Student: The target is small ribosomal subunit protein bS6 from Spirochaetota: MRDYEFTVIFDANEEKTTAGLELVTQAFAEKGVIITKQDDMGVRTLAYLIKKQDKGHYVYFELQADPADIKGYEKQFLLAPQILKFLFVKKEIHAPKKKD

The starting nanobody is: EVQLVESGGGLVQPGGSLRLSCAASGRTFSALTMAWYRQAPGKGRELVAGILNSGIAEYADSVKGRFTISRDNAKNTLYLQMNSLRPEDTAVYYCAAGYGFSTDFDKLREKYFKYWGQGTLVTVSS

Predicted structure:
Amino acid sequence: MRDYEFTVIFDANEEKTTAGLELVTQAFAEKGVIITKQDDMGVRTLAYLIKKQDKGHYVYFELQADPADIKGYEKQFLLAPQILKFLFVKKEIHAPKKKD
Amino acid sequence: EVQLVESGGGLVQPGGSLRLSCAASGRTFSALTMAWYRQAPGKGRELVAGILNSGIAEYADSVKGRFTISRDNAKNTLYLQMNSLRPEDTAVYYCAAGYGFSTDFDKLREKYFKYWGQGTLVTVSS
Repeated sequence: MRDYEFTVIFDANEEKTTAGLELVTQAFAEKGVIITKQDDMGVRTLAYLIKKQDKGHYVYFELQADPADIKGYEKQFLLAPQILKFLFVKKEIHAPKKKD
Repeated sequence: EVQLVESGGGLVQPGGSLRLSCAASGRTFSALTMAWYRQAPGKGRELVAGILNSGIAEYADSVKGRFTISRDNAKNTLYLQMNSLRPEDTAVYYCAAGYGFSTDFDKLREKYFKYWGQGTLVTVSS
């Protein structure tokens, strides 16, 4: 288990945002992912079109997940029409290096 | 589908304690956010506390230090321990489950809780 940040942009249509949240959280529950933070950042204008959309609904997560499962989530979420874009970022395990 | 059943409500004197329970059916929603809401007569429903499956919780300012939300992830059971009860805590208490929890408490949206119990009445009176 490792700590991840996960940002996802859903189709801004409220029904599609809700369906996308359910899809994501059910996928995580199926593999025993622990959601330690979930932040609804709201609908925002995109810097460029994604799937012909100029807006998206942003949600930010912090997760405890098995690194071996991340590629599986990425494959699944790429195919989901409710999901415009997403990113997993592995969090640092130890103290960060100081600059200087 | 998730079904939620609350229990533990009743009549209690000011300063007393109650423990509410909420049994959730199904295990597919163990990663979902859970919460307690309450509605006093003639008022809107308000969030009391929310909890992630990790046990990280947030509380309304009016209940901090008096109420404790917890969950048993293995049994999908949500609890609310209510201490130092006051007459203004009188309300119907609802168990809710969904994906609508935020660490920014004022962004936690009632509409993101897809599943709701029928409620349990708590009356705090002399």

Every structure and outcome here is a computed prediction, not a laboratory measurement.

The first step is S54N/Y99W, numbering sequentially. Binder Ser54 and Tyr99 have no reliable contacts, as the start lacks a dependable pose. True or false: this costs predicted binding.

Tutor: True, predicted binding falls. The pose stays uncertain, so contacts offer no explanation.

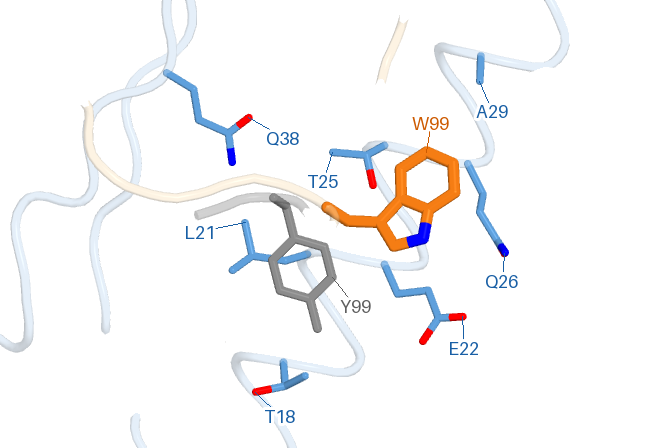
Y99W near target Leu21, Glu22 and Thr25, with the old side chain gray, the new orange and target residues blue. Only one of the repeated predictions is pictured each time, with dashes for its possible hydrogen bonds; the discussion ignores those that don't recur across predictions.

Student: Binder Asn53 also has no assignable partner. Is it true that N53F leaves predicted binding unaffected?

Tutor: No, it drops, again without a pose to interpret.

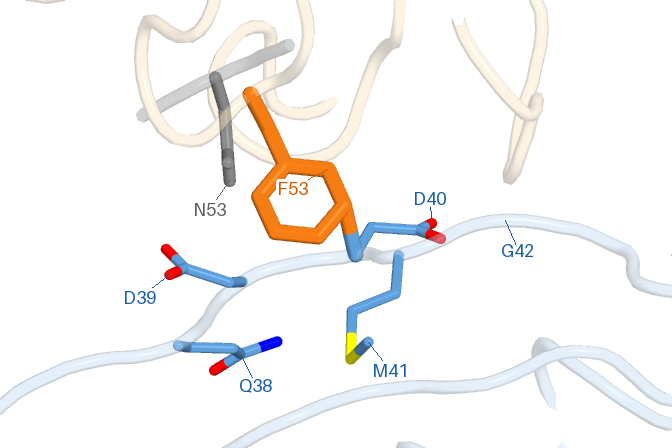
N53F near target Gln38 to Gly42, with the old binder laid onto the new pose.

Student: What verdict would you give T33H/L52E/Y99Q, which edits all three binding loops where contacts are unknown?

Tutor: Unfavourable; modelled binding goes down, with placement still unresolved. The start remains the incumbent, our best so far.

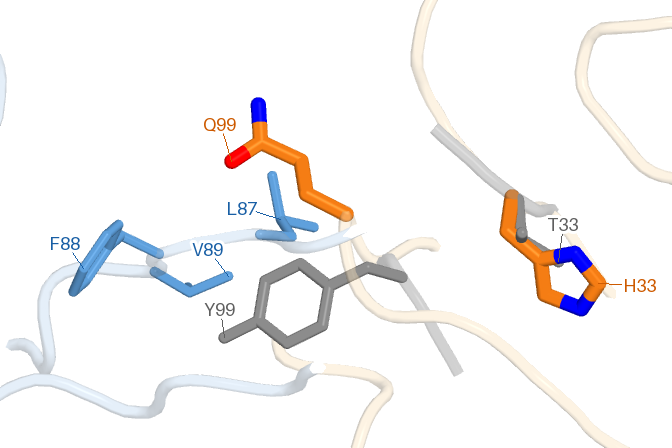
Y99Q/T33H near target Leu87 to Val89, with the old binder laid onto the new pose.

Student: Binder Ile56, in CDR2, has no established contact. True or false: I56T costs predicted binding.

Tutor: False; it gains and becomes the incumbent. A credible pose appears, with Thr56 hydrogen-bonding to the backbone of target Thr36. Threonine keeps isoleucine's branching but adds a hydroxyl, which probably suits this strand's exposed backbone.

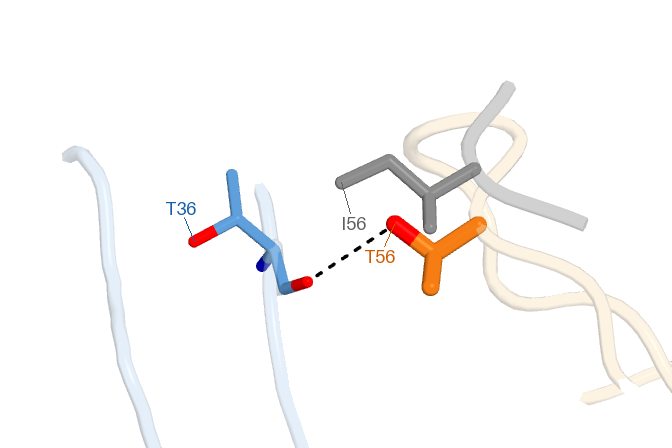
I56T beside target Thr36.

Student: Binder Thr33 grazes target Gln38, and Asn53 hydrogen-bonds to the target backbone at Val33 and Ile35. Binder Tyr99 rests against target Leu21, Glu22 and Thr25, its backbone bonding to Gln38. Does T33S/N53V/Y99R leave predicted binding unaffected?

Tutor: No, it drops sharply, and the pose becomes unreliable. Valine cannot make asparagine's side-chain hydrogen bonds, though any of these edits could be responsible.

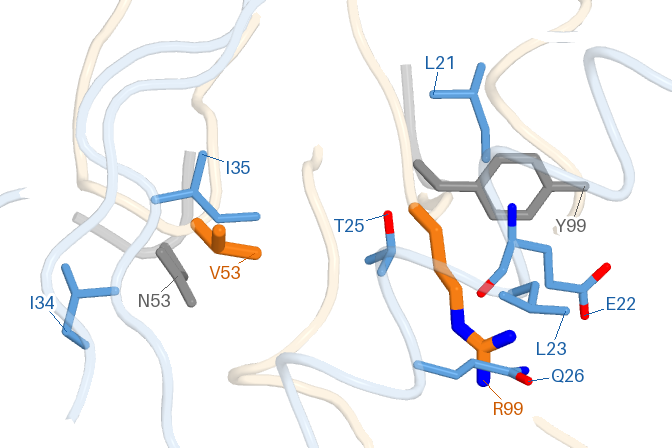
Y99R/N53V laid onto the earlier pose, near target Leu21, Thr25 and Ile35.

Student: What is your verdict on T33S/L108I? Binder Thr33 has that glancing contact with target Gln38, while Leu108 has no lasting one.

Tutor: Very favourable; predicted binding rises greatly, making this the incumbent. Neither new residue touches the target steadily, so contacts don't explain it. An effect on loop shape is possible.

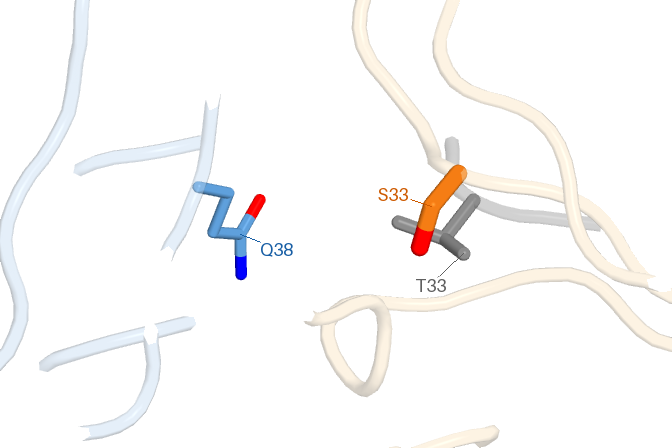
T33S beside target Gln38.

Student: True or false: Y99N, replacing the binder's ring against target helix residues Leu21, Glu22 and Thr25, costs predicted binding.

Tutor: True, some is lost. Asn99 hydrogen-bonds to target Thr25 but no longer reaches Glu22, and binder Thr103 loses its bond to target Asp39. Those losses may outweigh the new bond.

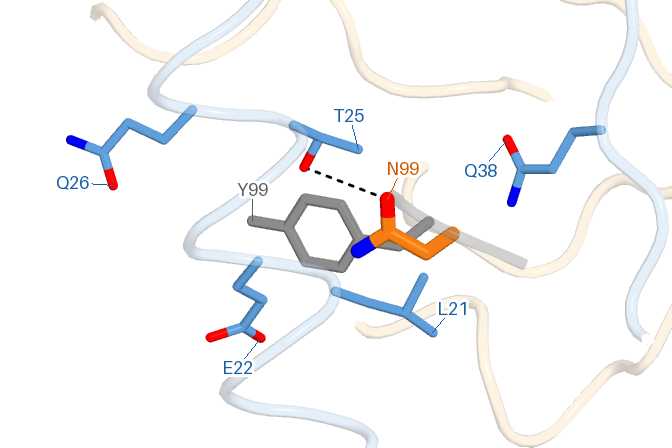
Y99N near target Leu21, Glu22, Thr25 and Gln38.

Student: Binder Ser54, Ser102 and Thr103 hydrogen-bond to the target backbone at Ile35, Asp40 and Gln38, respectively. Thr103 also engages target Lys37 and Asp39. Is predicted binding unaffected by S54D/S102I/T103I?

Tutor: No, it falls steeply, leaving no trustworthy pose. Removing three hydroxyls that grip one strand is a plausible cause, though their shares are unknown.

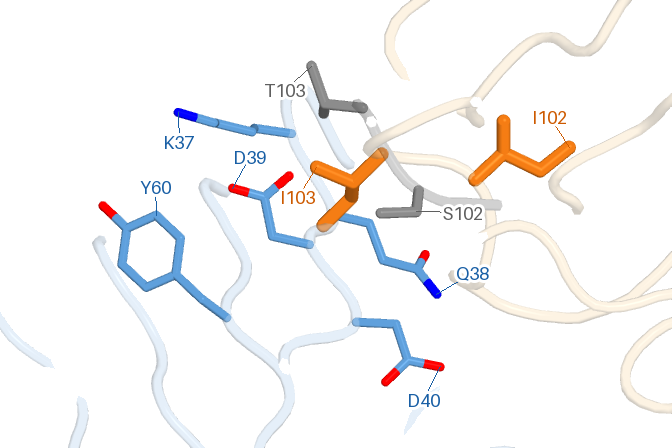
T103I/S102I laid onto the earlier pose, near target Lys37 to Asp40.

Student: Binder Ser30 bonds to the backbone of target Ala29, and Tyr99 still lies on the helix. How would you judge S30Y/Y99H?

Tutor: Unfavourably; computed binding goes down. Tyr30 bonds to the target backbone at Gly32 and Val33, and His99 keeps the helix packing while bonding to target Thr25. However, position 99's bond to target Gln38 and binder Thr103's bond to target Asp39 disappear, perhaps outweighing those additions.

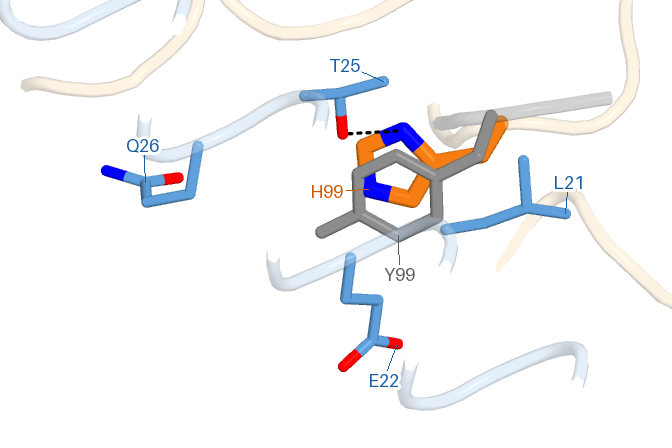
Y99H near target Leu21, Glu22 and Thr25.

Student: Binder Asp106 has no steady partner, and Arg109 only brushes target Asp40. True or false: D106S/R109P costs predicted binding.

Tutor: False; it is essentially retained, and the incumbent stays. Neither replacement makes a lasting contact, and binder Thr103 slips off target Lys37. The old side chains apparently contribute little here.

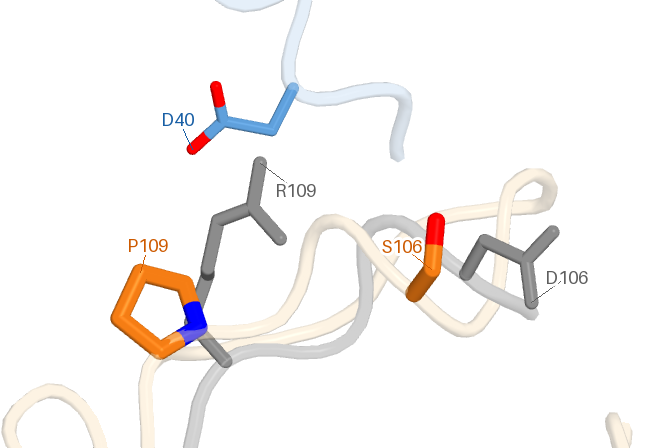
R109P/D106S near target Asp40.

Student: What verdict does A57T/E58Y/T103I get? Binder Ala57 and Glu58 lack stable contacts, whereas Thr103 holds target Lys37, Gln38 and Asp39.

Tutor: Strongly unfavourable; predicted binding plunges and placement becomes uncertain. Losing Thr103's hydroxyl is again a suspect, but is not isolated.

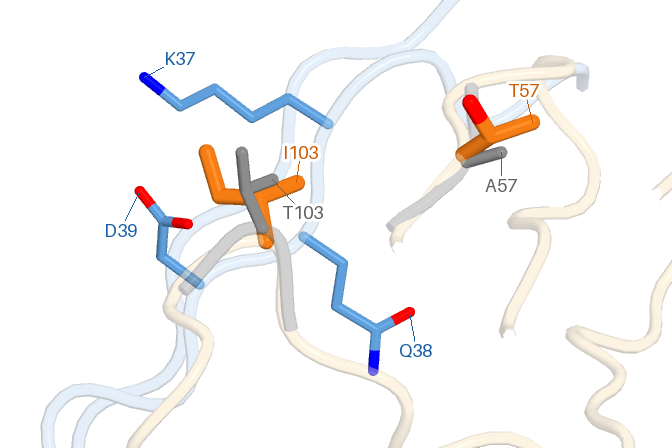
T103I/A57T laid onto the earlier pose, near target Lys37 to Asp39.

Student: Binder Phe101 bonds to target Gln38 through its own backbone. Is it true that F101S leaves predicted binding unaffected?

Tutor: No, it drops heavily. Ser101 only skims Gln38. Binder Arg109 gains a salt bridge to target Asp40, but binder Thr56, Ser102 and Thr103 lose hydrogen bonds along the strand. The ring may help position the loops.

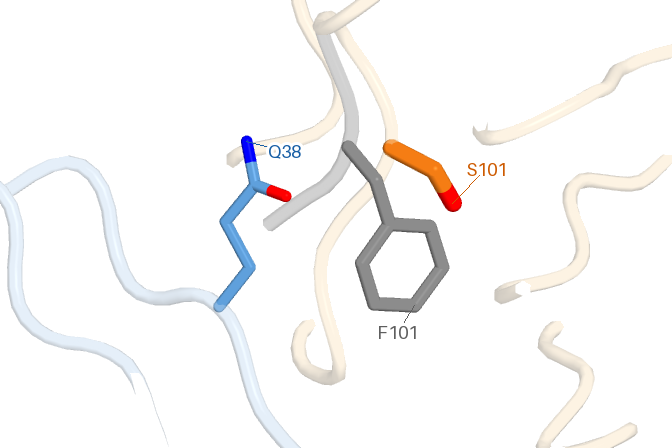
F101S beside target Gln38.

Student: Binder Leu52 lies along target Ile35 to Gln38, Phe101 bonds to Gln38, and Lys107 grazes target Asp40. Your verdict on L52F/F101E/K107L?

Tutor: Very unfavourable; modelled binding is far weaker, without a dependable pose. Losing Phe101 could suffice, although a bulkier residue at 52 might also crowd the strand.

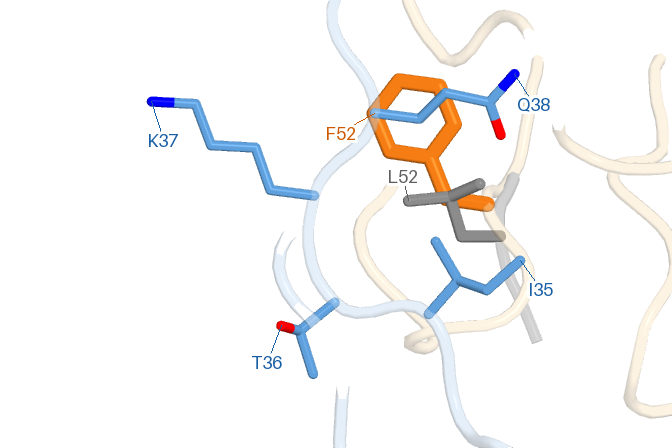
L52F laid onto the earlier pose, near target Ile35 to Gln38.

Student: Binder Met34 has no persistent contact, while Thr56 and Thr103 bond to the target strand. True or false: M34L/T56G/T103I costs predicted binding.

Tutor: True, a great deal. Leu34 and Gly56 make no steady contact. Ile103 rests against target Lys37 and Asp39 and keeps its backbone pairing with Gln38, but both threonines' side-chain bonds vanish. Packing seemingly cannot replace them.

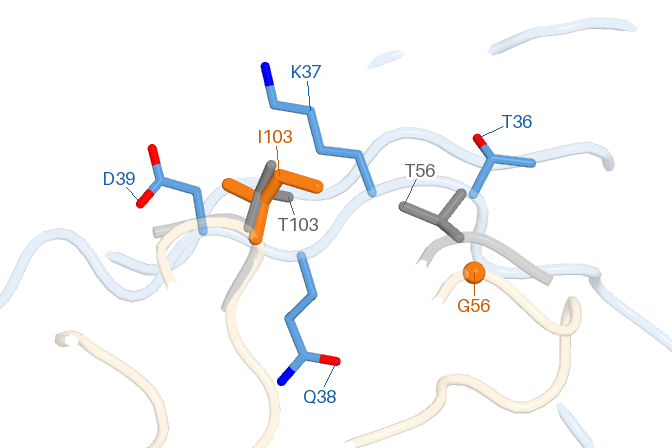
T103I/T56G near target Thr36 to Asp39.

Student: Does F101L, at the binder residue whose backbone bonds to target Gln38, leave predicted binding unaffected?

Tutor: No, it falls sharply. That bond survives, but binder Leu52 loses target Gln38, and binder Thr56 and Thr103 lose their bonds to target Thr36 and Asp39. Since both serine and leucine fall short, the ring's shape probably matters beyond its hydrophobicity.

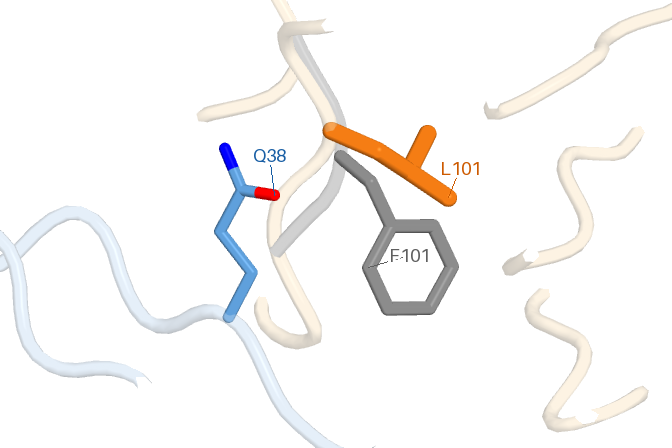
F101L beside target Gln38.

Student: Binder Arg27 has no steady partner, Thr28 brushes target Ala29, and Tyr99 covers the helix. What verdict would you give R27S/T28F/Y99N?

Tutor: Favourable; predicted binding goes up, giving a new incumbent. Asn99 touches target Leu21 and bonds to Thr25. Binder Tyr112 trades target Thr18 for His57, and Thr103 loses its bond to target Asp39. Because Y99N alone is unfavourable, the gain seems to need one or both CDR1 edits. Neither Ser27 nor Phe28 steadily touches the target, so the mechanism is unclear.

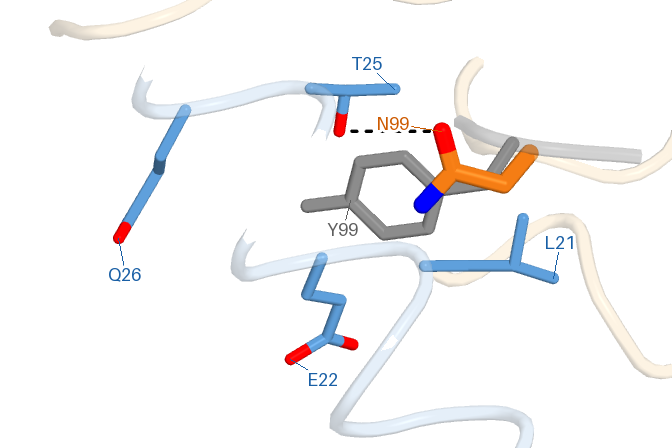
Y99N near target Leu21, Glu22, Thr25 and Gln26.

Student: Binder Phe28 has no lasting contact, Thr56 bonds to target Thr36, and Asn99 to target Thr25. True or false: F28T/T56I/N99Y costs predicted binding.

Tutor: True, and the loss is large. Thr28 has no steady partner, Tyr99 regains target Glu22 and bonds to Gln26 and Gln38, and Ile56 merely leans on target Thr36. Binder Ala31 and Leu52 also lose packing. The missing hydroxyl at 56 is a likely contributor, given the earlier I56T step.

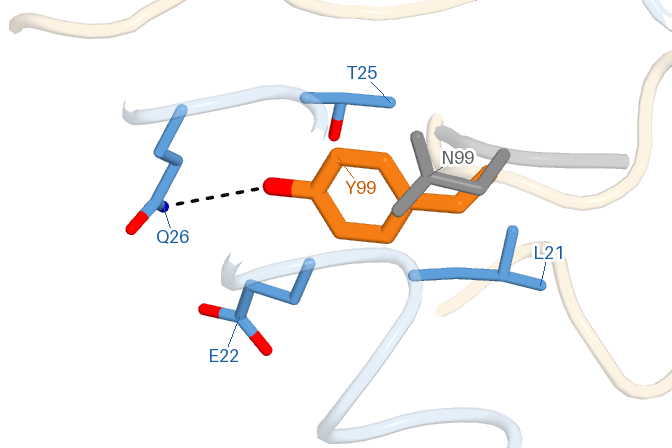
N99Y near target Leu21, Glu22, Thr25 and Gln26.

Student: Which design is best overall?

Tutor: The incumbent carrying R27S/T28F/T33S/I56T/Y99N/L108I, which has a confidently modelled interface and is predicted to bind far better than the start: EVQLVESGGGLVQPGGSLRLSCAASGSFFSALSMAWYRQAPGKGRELVAGILNSGTAEYADSVKGRFTISRDNAKNTLYLQMNSLRPEDTAVYYCAAGNGFSTDFDKIREKYFKYWGQGTLVTVSS

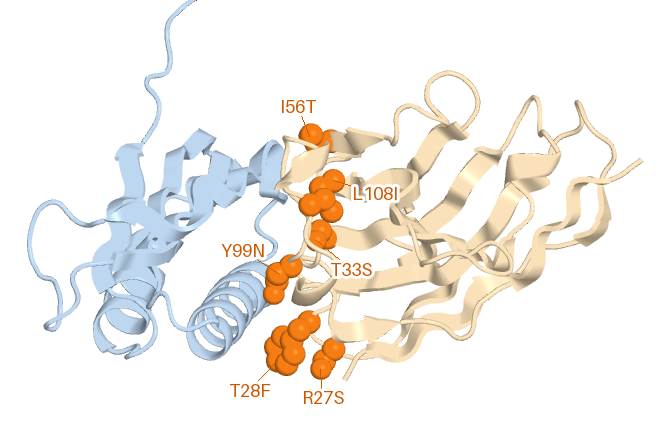
The final complex, with the target pale blue, the binder pale orange and side chains that differ from the start as orange spheres.

Student: What does this target want from a binder?

Tutor: The predictions favour small polar side chains that hydrogen-bond to the target backbone from Val33 to Asp40. Binder Asn53, Ser54, Thr56, Ser102 and Thr103 supply them, with Leu52 packing alongside and Phe101 apparently supporting the arrangement.

On the target helix, binder Ala31 fits against Thr25, Phe28 and Ala29, while binder Asn99 and Tyr112 meet target Leu21. Asparagine at 99 is favoured only alongside R27S/T28F. Positive side chains complement the target's acidic ones: binder Lys107, Arg109, Lys111 and Lys114 pair with target Asp39, Asp40, Glu14 and Glu22, respectively, although Arg109 appears replaceable in an earlier incumbent.

The predictions also favour keeping Ser33 and Ile108 together in the binder, despite their lack of steady contact. They argue against replacing Phe101 with a non-aromatic residue, and against trading the strand-facing hydrogen bonds for hydrophobic bulk.